Client: The target is a bacterial nucleotidyltransferase family protein: MEAEPPRVATVCAALNRAKARYLVIGGIACILHGYARATDDIDILIERTEANAARVLQSLARVGYGFAGVWSPAELLKKPVTIIGDDPRVDIFTVAWKVKYELAAPNASTVQVNGVRIPLISIDDLIETKRTGRLQDAADIEVLEEIRRRGS

The starting design is an 89-residue minibinder: HILSQEEKEEIFNNYIEMFEYLAEYAEEVTDDLAEILENLAEEYGFLEEDGEFTSEDFEKFQDALLEEIKEEFGEDSPAYEYFKRLRRL

The predicted pose of the binder on its target:
């Protein structure tokens, strides 16, 4: 079963309740900006602090992902990405290519999915996470640039 | 699509910058990553100004880079996992 808005909303609702500092990125962010594409995972970019990592891990545990005993906040912070769960997987990034939470958060927007506020990476910063040179990423950038042009 | 010289320079600098960010997580691997990148860039002609280097050529270059990271640091290493997951973003 693919990661779809209801499951994204469930994860985000838990994160919001704990006051976690995070942004939705990746394929879900593309979809929320109006770019329909397939995606398998829920990708989030988080503030890299122990207090925030604890909020994120506790939130995921409450909605059925992993044990706190498998991941400590300190262990999560030692990796640029941590993968939690398996349907859908949640990828927790502390840096996405060259984009960090602290730099992206002031530009972020909020969208609602099933009544849940979703903190969404800005289209500008989303594009920056895709400047990898890969063919698929370049294709994504072309679509996102067109969406940005129409929306400005 | 043939990558312009500006695109190639930006991509290369982004990799170097990303490796500098990885130093915050694992300092001892950063020099090895930069060396792997430089060797592969030379091997694939990525840095040659006169050549035609397409997005498809770059995809092969990135596949080789990911494989070298796997061989050097291991399939379970944070570096390999990170670059694998970045490709799925």
């Amino acid at each position: 079963m693919e990661a779809e808005p209801p499951r994204v909303a469930t994860v985000c609702a838990a994160l919001n309740r704990a006051k976690a500092r995070y942004l939705v990125i990746g394929g879900i962010a593309c979809i929320l900006h109006g770019y329909a594409r397939a995606t398998d995972d829920i990708d989030i970019l988080i503030e890299r602090t122990e207090a925030n990592a604890a909020r994120v891990l506790q939130s995921l545990a409450r909605v059925g992902y992993g044990f706190a005993g498998v991941w400590s906040p300190a262990e999560l912070l030692k990796k640029p990405v941590t993968i939690i769960g398996d349907d859908p997987r949640v990828d927790i990034f502390t840096v996405a290519w060259k984009v960090k939470y602290e730099l992206a958060a002031p530009n972020a927007s909020t969208v609602q999915v099933n009544g849940v506020r979703i903190p969404l990476i800005s289209i500008d910063d989303l594009i920056e996470t895709k400047r990898t040179g890969r063919l698929q990423d370049a294709a994504d950038i072309e679509v996102l640039e067109e969406i940005r042009r129409r929306g400005s | 699509h043939i990558l312009s010289q500006e695109e190639k320079e930006e991509i290369f600098n982004n990799y170097i910058e990303m490796f500098e960010y990885l130093a915050e997580y694992a300092e001892e691997v950063t020099d090895d990553l930069a060396e792997i990148l430089e060797n592969l860039a030379e091997e694939y002609g990525f840095l040659e100004e006169d050549g035609e280097f397409t997005s498809e050529d770059f995809e092969k270059f990135q596949d080789a880079l990911l494989e070298e990271i796997k061989e050097e640091f291991g399939e379970d290493s944070p570096a390999y996992e990170y670059f694998k997951r970045l490709r799925r973003l």

Where does it sit?

Consultant: Its first helix lies along the target's Trp97, Lys98 and Pro80, and its third meets the stretch from Thr132 to Leu135. Its fourth reaches target Val81, Phe93, Asp41 and Asp91. Every structure and binding verdict here is computed, and none is measured.

Client: The first design is Q62K. Binder Gln62 hydrogen-bonds to the backbone of target Thr132 and rests against Arg134.

Consultant: It is far inferior to the start by the score, with no reliable placement on the target. A positive lysine beside Arg134 is probably repelled.

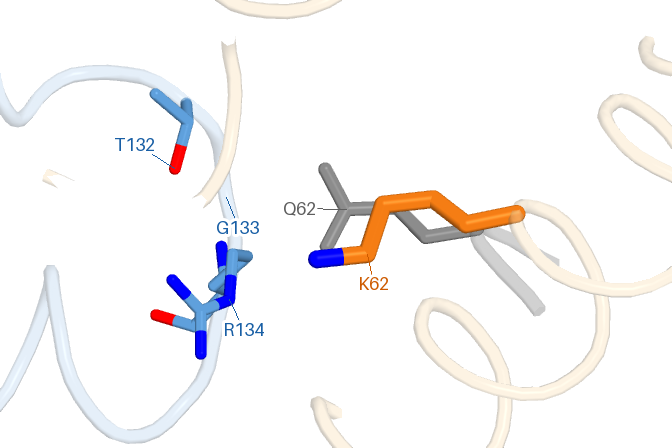
Q62K beside target Thr132, Gly133 and Arg134, with the old side chain gray, the new one orange and the target blue. The close-ups each come from a single predicted structure, whose polar contacts are dashed; the description keeps to bonds found in a majority of the models.

Client: What about N14M/Y25L? Binder Asn14 touches target Trp97 and hydrogen-bonds to Lys98 and the Arg131 backbone. Tyr25 lies among target Arg48, Leu77 through Pro80, and Val95, hydrogen-bonding to Thr94.

Consultant: The score is essentially level, so the start remains the incumbent. Met14 touches Trp97 and Lys98 without hydrogen bonds, and Leu25 keeps only Arg48. The contacts don't explain why these losses cost so little.

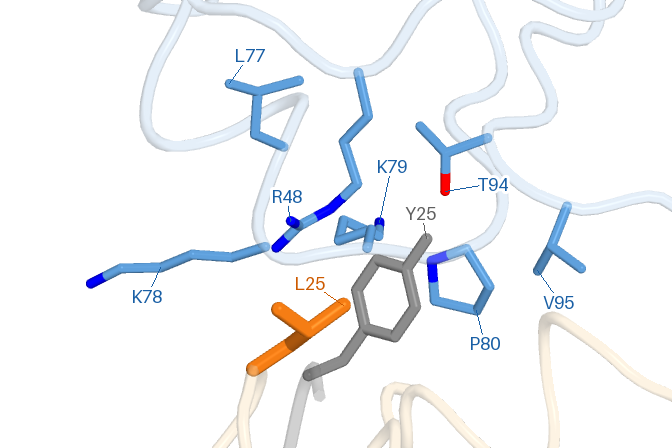
Y25L with target Arg48, Pro80, Thr94 and Val95.

Client: And M18F/S55T? Binder Met18 leans on target Trp97, and Ser55 on Leu135.

Consultant: Expect a much weaker binder. The prediction settles on no dependable arrangement. Both edits add bulk, but neither can be singled out.

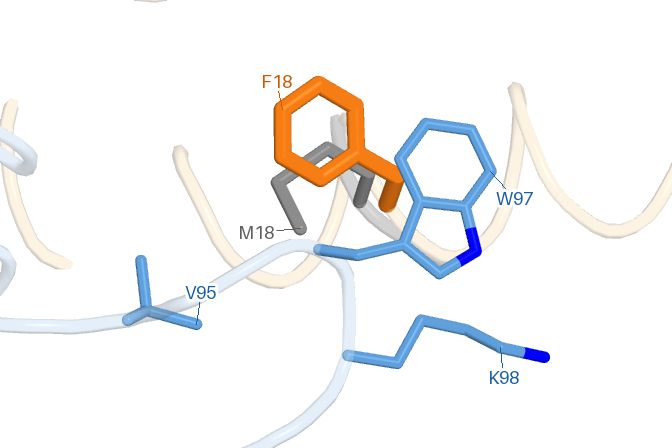
M18F near target Val95, Trp97 and Lys98.

Client: L22D changes a binder leucine that sits against target Pro80.

Consultant: That design is inferior by the score, and its position on the target is uncertain. Aspartate likely pays to shed water beside a nonpolar proline ring that offers its charge no partner.

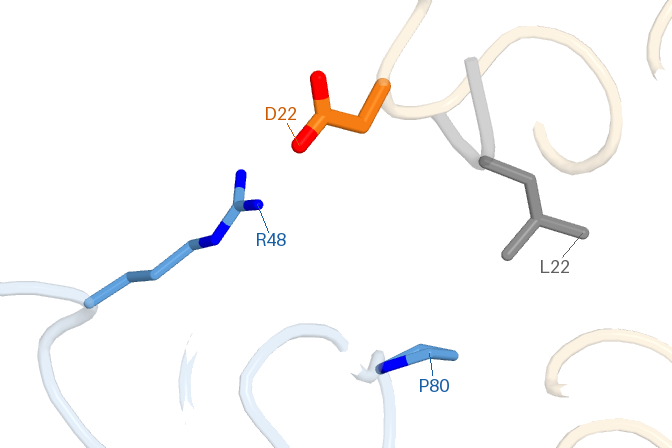
L22D, overlaid on the earlier design's pose, near target Arg48 and Pro80.

Client: How does E59D fare? Binder Glu59 hydrogen-bonds to the backbone of target Leu135.

Consultant: It is expected to be a much stronger binder and becomes the incumbent. Asp59 keeps that bond, nestles against Arg134 and Leu135, and forms a salt bridge with Arg134. The shorter side chain seems to position its charge better. Nearby, binder Gln62 switches its hydrogen bond to Arg134, and Tyr15 gains one to the Thr132 backbone.

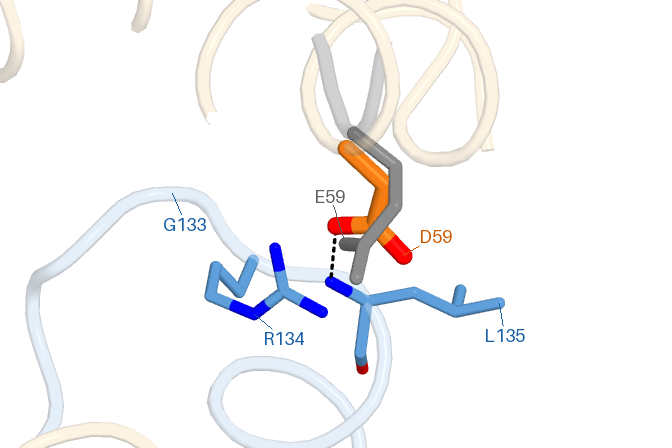
E59D beside target Gly133, Arg134 and Leu135.

Client: Next is Y25Q/R87F. Binder Tyr25 still lies by target Pro80 and Val95, bonded to Thr94, while Arg87 touches the like-charged target Arg134.

Consultant: By the score, it is far inferior. Gln25 keeps Arg48 and the Thr94 bond and adds a bond to the Leu77 backbone, but loses the ring's broad contact. Phe87 still touches Arg134. Either edit could be responsible.

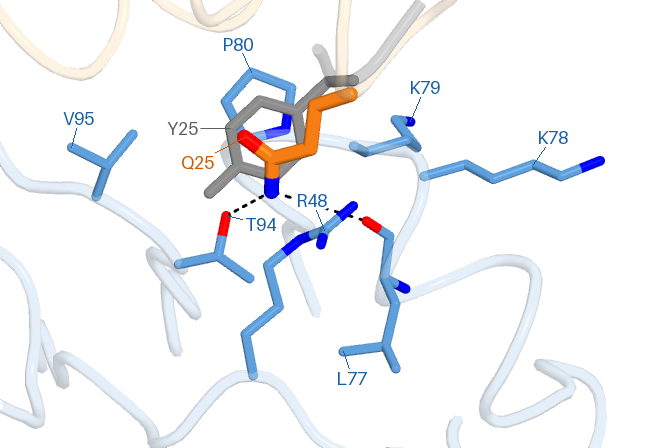
Y25Q among target Arg48, Leu77, Pro80 and Thr94.

Client: Consider Y15R. Binder Tyr15 contacts target Trp97 and hydrogen-bonds to the Thr132 backbone.

Consultant: The prediction is for a much weaker binder, with no trustworthy docking. Arginine gives up an aromatic ring beside Trp97 and brings positive charge toward an already basic surface, and both may hurt.

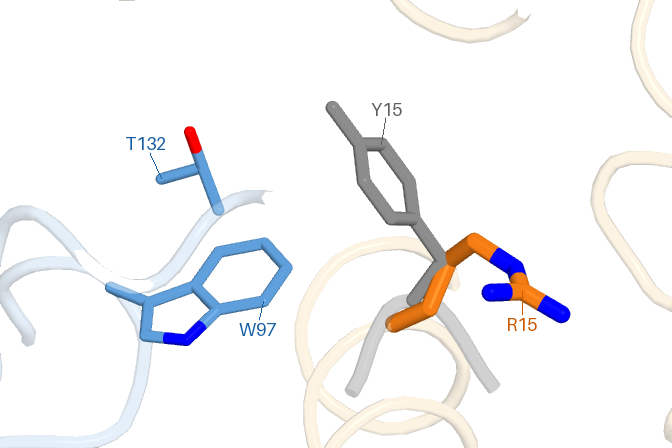
Y15R near target Trp97 and Thr132.

Client: What happens with M18F/Q62L? Binder Met18 touches target Trp97, and Gln62 lies against Arg134, hydrogen-bonding to it.

Consultant: This one is superior by the score and takes over as the incumbent. Phe18 reaches both Trp97 and Lys98, while Leu62 stays against Arg134 without the bond. More nonpolar contact may help, though the credit can't be divided. Since Phe18 is acceptable here, S55T becomes the likelier culprit earlier, albeit in a different background.

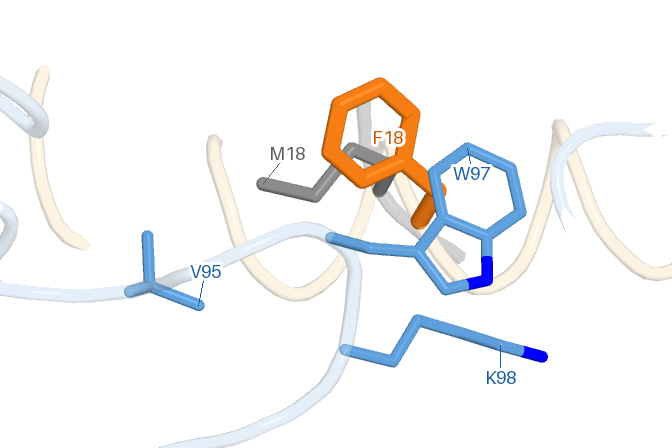
M18F alongside target Val95, Trp97 and Lys98.

Client: Now R87Q alone. Binder Arg87 lies against target Arg134 despite their like charges, and its backbone hydrogen-bonds to that residue.

Consultant: It is expected to be a weaker binder. Gln87 still touches Arg134, and binder Asp63 gains a salt bridge there. However, the backbone bond disappears, as does one from binder Leu89 to target Arg37. Arginine may hold the binder's tail in a way that outweighs the repulsion.

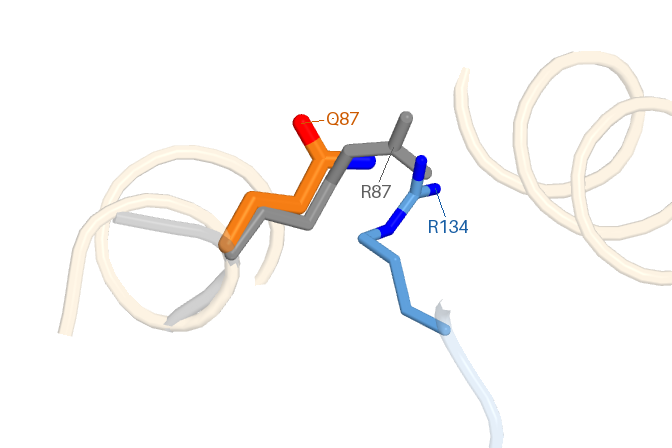
R87Q beside target Arg134.

Client: And P78N/R87Q? Binder Pro78 only grazes target Lys79, and Arg87 adjoins Arg134 as before.

Consultant: The pair is far inferior by the score, although Asn78 hydrogen-bonds to Lys79 and the Lys78 backbone and touches Pro80. Gln87 behaves as it did alone, so the larger drop points to P78N. Perhaps proline's rigidity steadies the fourth helix.

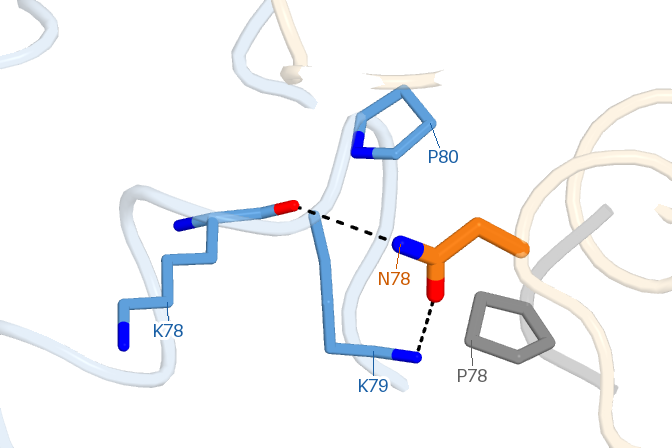
P78N near target Lys78, Lys79 and Pro80.

Client: A26E/R87Q pairs the same edit beside target Arg134 with one at binder Ala26, a loop residue with no lasting target contact.

Consultant: A much weaker binder is expected. Glu26 finds no steady partner either, and the Leu89 bond to target Arg37 again goes. A26E appears to add a penalty that the contacts don't explain.

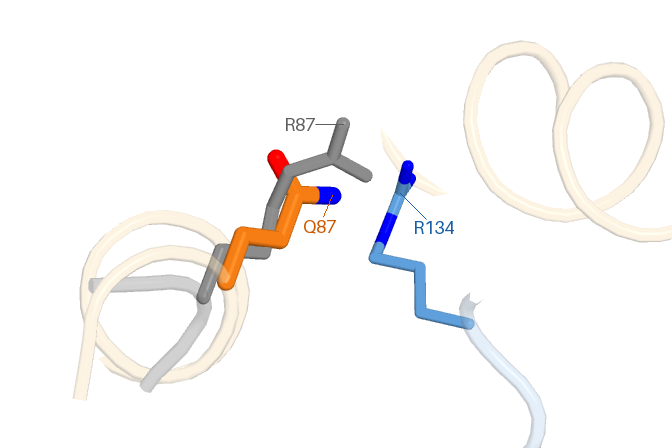
R87Q next to target Arg134.

Client: What of R85G/R87Y? Binder Arg85 forms salt bridges with target Asp41 and Asp91 and lies across Val81 and Ile83. Arg87 flanks Arg134.

Consultant: It comes out far inferior by the score. Gly85 loses the bridges and merely brushes Val81 and Phe93, while Tyr87 stays against Arg134. Glycine leaves the acidic patch unmatched and may loosen the helix, though Tyr87 could contribute too.

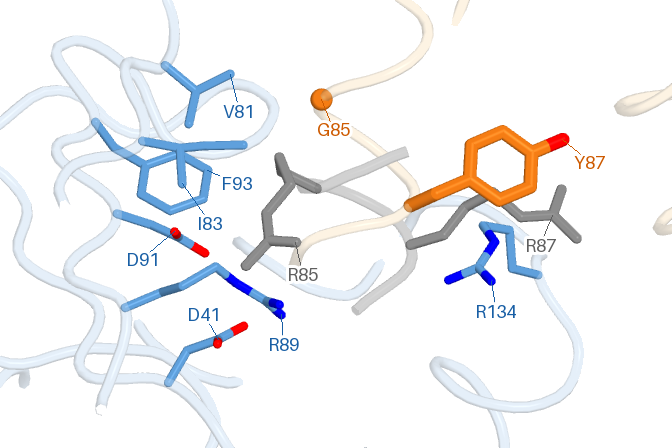
R85G/R87Y with target Asp41, Val81, Asp91 and Arg134.

Client: Take Y15D/R88V. Binder Tyr15 touches target Trp97 and Thr132, bonding to the latter's backbone, and Arg88 forms a salt bridge with Asp41.

Consultant: This is expected to be a far weaker binder, and no convincing complex emerges. Losing the ring, the salt bridge or both could account for it.

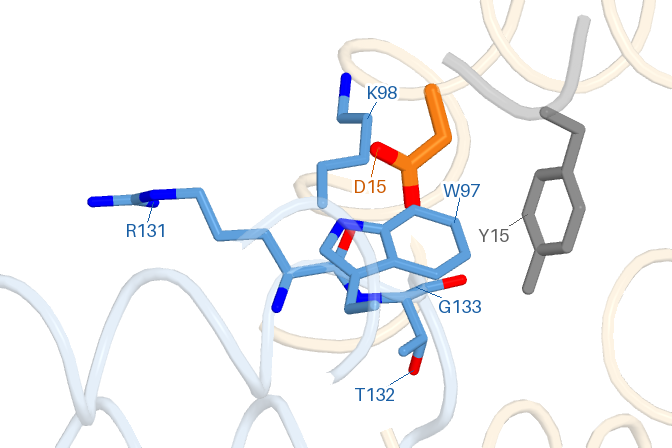
Y15D, overlaid on the earlier design's pose, near target Trp97, Lys98 and Thr132.

Client: How about D59L/L86P? Binder Asp59 touches target Leu135 and hydrogen-bonds to its backbone. Leu86 covers Ala96 and Trp97.

Consultant: The score marks it as far inferior. Leu59 holds no steady contact, and Pro86 just skims Arg134. Leucine's side chain cannot hydrogen-bond, and proline probably distorts the helix, as binder Tyr82 also loses its bond to the Val95 backbone.

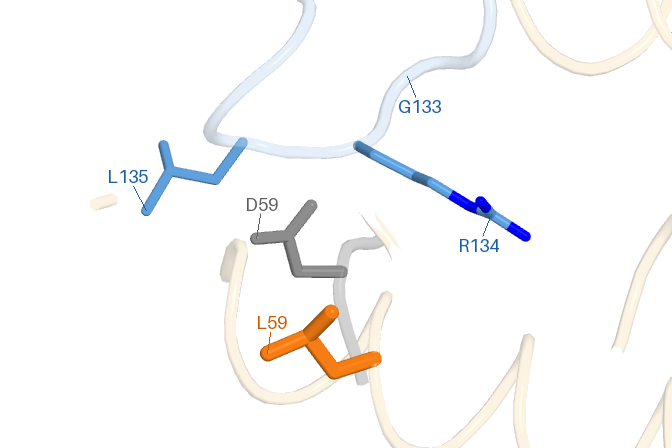
D59L beside target Gly133, Arg134 and Leu135.

Client: Then E56D/Y82F. Binder Glu56 touches target Leu135. Tyr82 sits against Pro80, Val81 and Phe93 and hydrogen-bonds to the backbones of Val95 and Trp97.

Consultant: Predicted binding is much weaker. Asp56 loses its contact, and Phe82 keeps the nonpolar neighbors but not the hydrogen bonds. Binder Arg85 also loses its salt bridges. The tyrosine hydroxyl may anchor this helix, although no design isolates it.

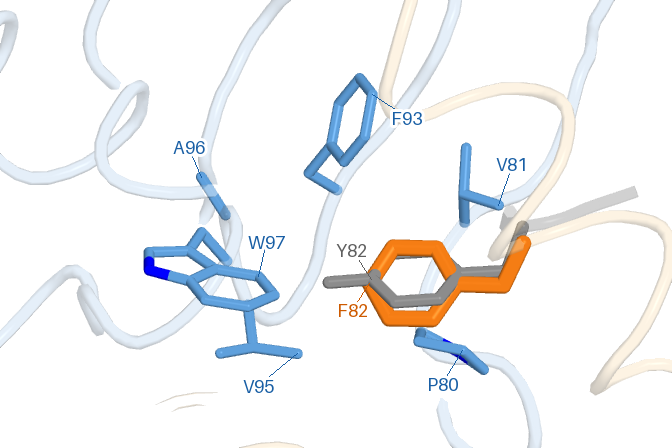
Y82F among target Pro80, Val81, Phe93, Val95 and Trp97.

Client: And R87V/R88E? Binder Arg87 has its backbone bond to target Arg134, and Arg88 its salt bridge with Asp41.

Consultant: That design is far inferior by the score. Val87 touches Arg134 without the bond, and Glu88 pairs with target Arg89 instead. An acid near Asp41 may be unwelcome, and valine suits helices poorly.

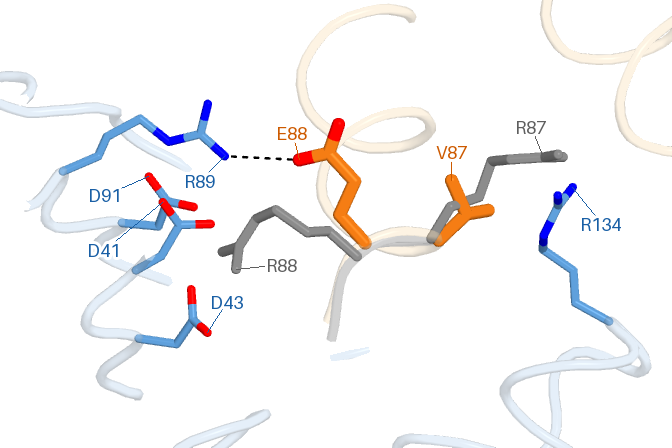
R87V/R88E near target Asp41, Arg89 and Arg134.

Client: S4T alters a binder loop serine that has no regular contact with the target.

Consultant: The score is about unchanged, and the incumbent stays. Thr4 also sits clear of the target, which plausibly explains the indifference.

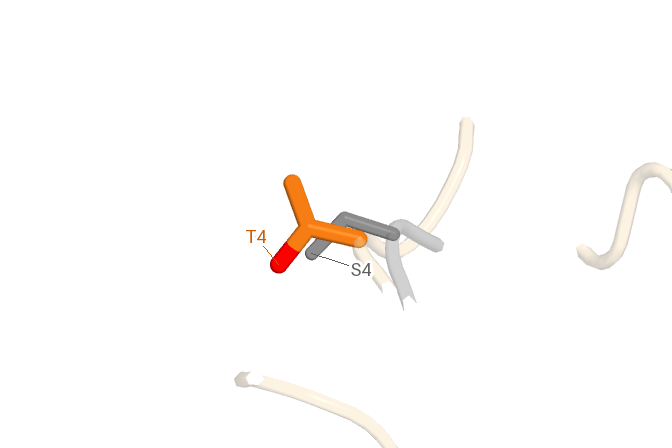
S4T, with no target residue close enough to draw.

Client: What about N14F/Y25N? Binder Asn14 hydrogen-bonds to target Lys98. Tyr25 contacts Arg48, Lys78 through Pro80, and Val95, and bonds to Thr94.

Consultant: A far weaker binder is expected, with no well-defined placement. Methionine and leucine were tolerated together here, so the bulky Phe14 or the small, polar Asn25 may matter more than simply losing the original residues.

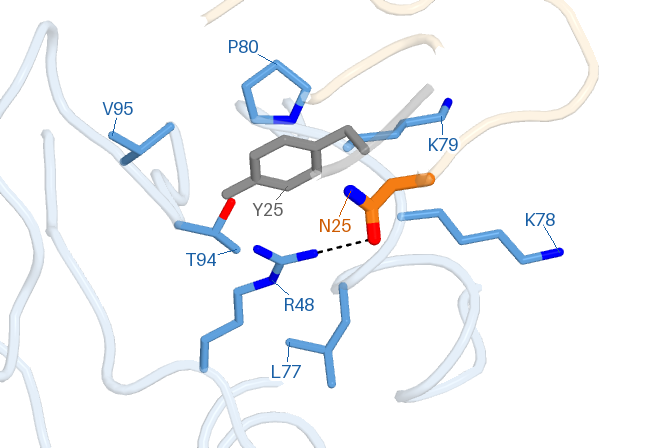
Y25N among target Arg48, Pro80, Thr94 and Val95.

Client: Which design is best overall?

Consultant: The one carrying M18F/E59D/Q62L, far superior to the start by the score and with a confidently predicted interface: HILSQEEKEEIFNNYIEFFEYLAEYAEEVTDDLAEILENLAEEYGFLEEDGEFTSEDFDKFLDALLEEIKEEFGEDSPAYEYFKRLRRL

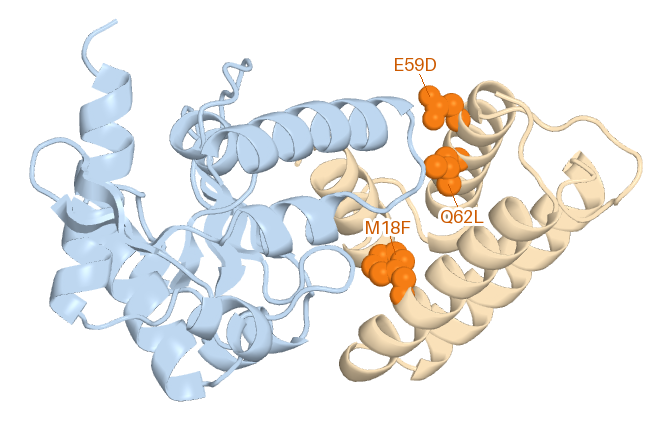
The final complex, with the target pale blue, the binder pale orange and the changed side chains as orange spheres.

Client: So what does this target want from a binder?

Consultant: The predictions favor a short acid at binder position 59, bonded to the backbone of target Leu135, and an uncharged residue at 62 beside Arg134. They favor aromatic Tyr15 against target Trp97, Phe18 there in combination with Leu62, and nonpolar Leu22 against Pro80. Binder Tyr25 makes broad contact, though leucine was tolerated alongside Met14.

On the fourth helix, they favor keeping Arg87 by target Arg134. Evidence from paired edits also supports Pro78, Tyr82 with its hydroxyl, Leu86 against target Trp97, and Arg85 and Arg88 facing the acidic patch around Asp41.

They disfavor charge at binder positions 15 and 22, lysine at 62 and, less certainly, an acid at 26 or 88 and glycine or proline at 85 or 86. An extra hydrogen bond or a removed like-charge pair does not by itself predict stronger binding.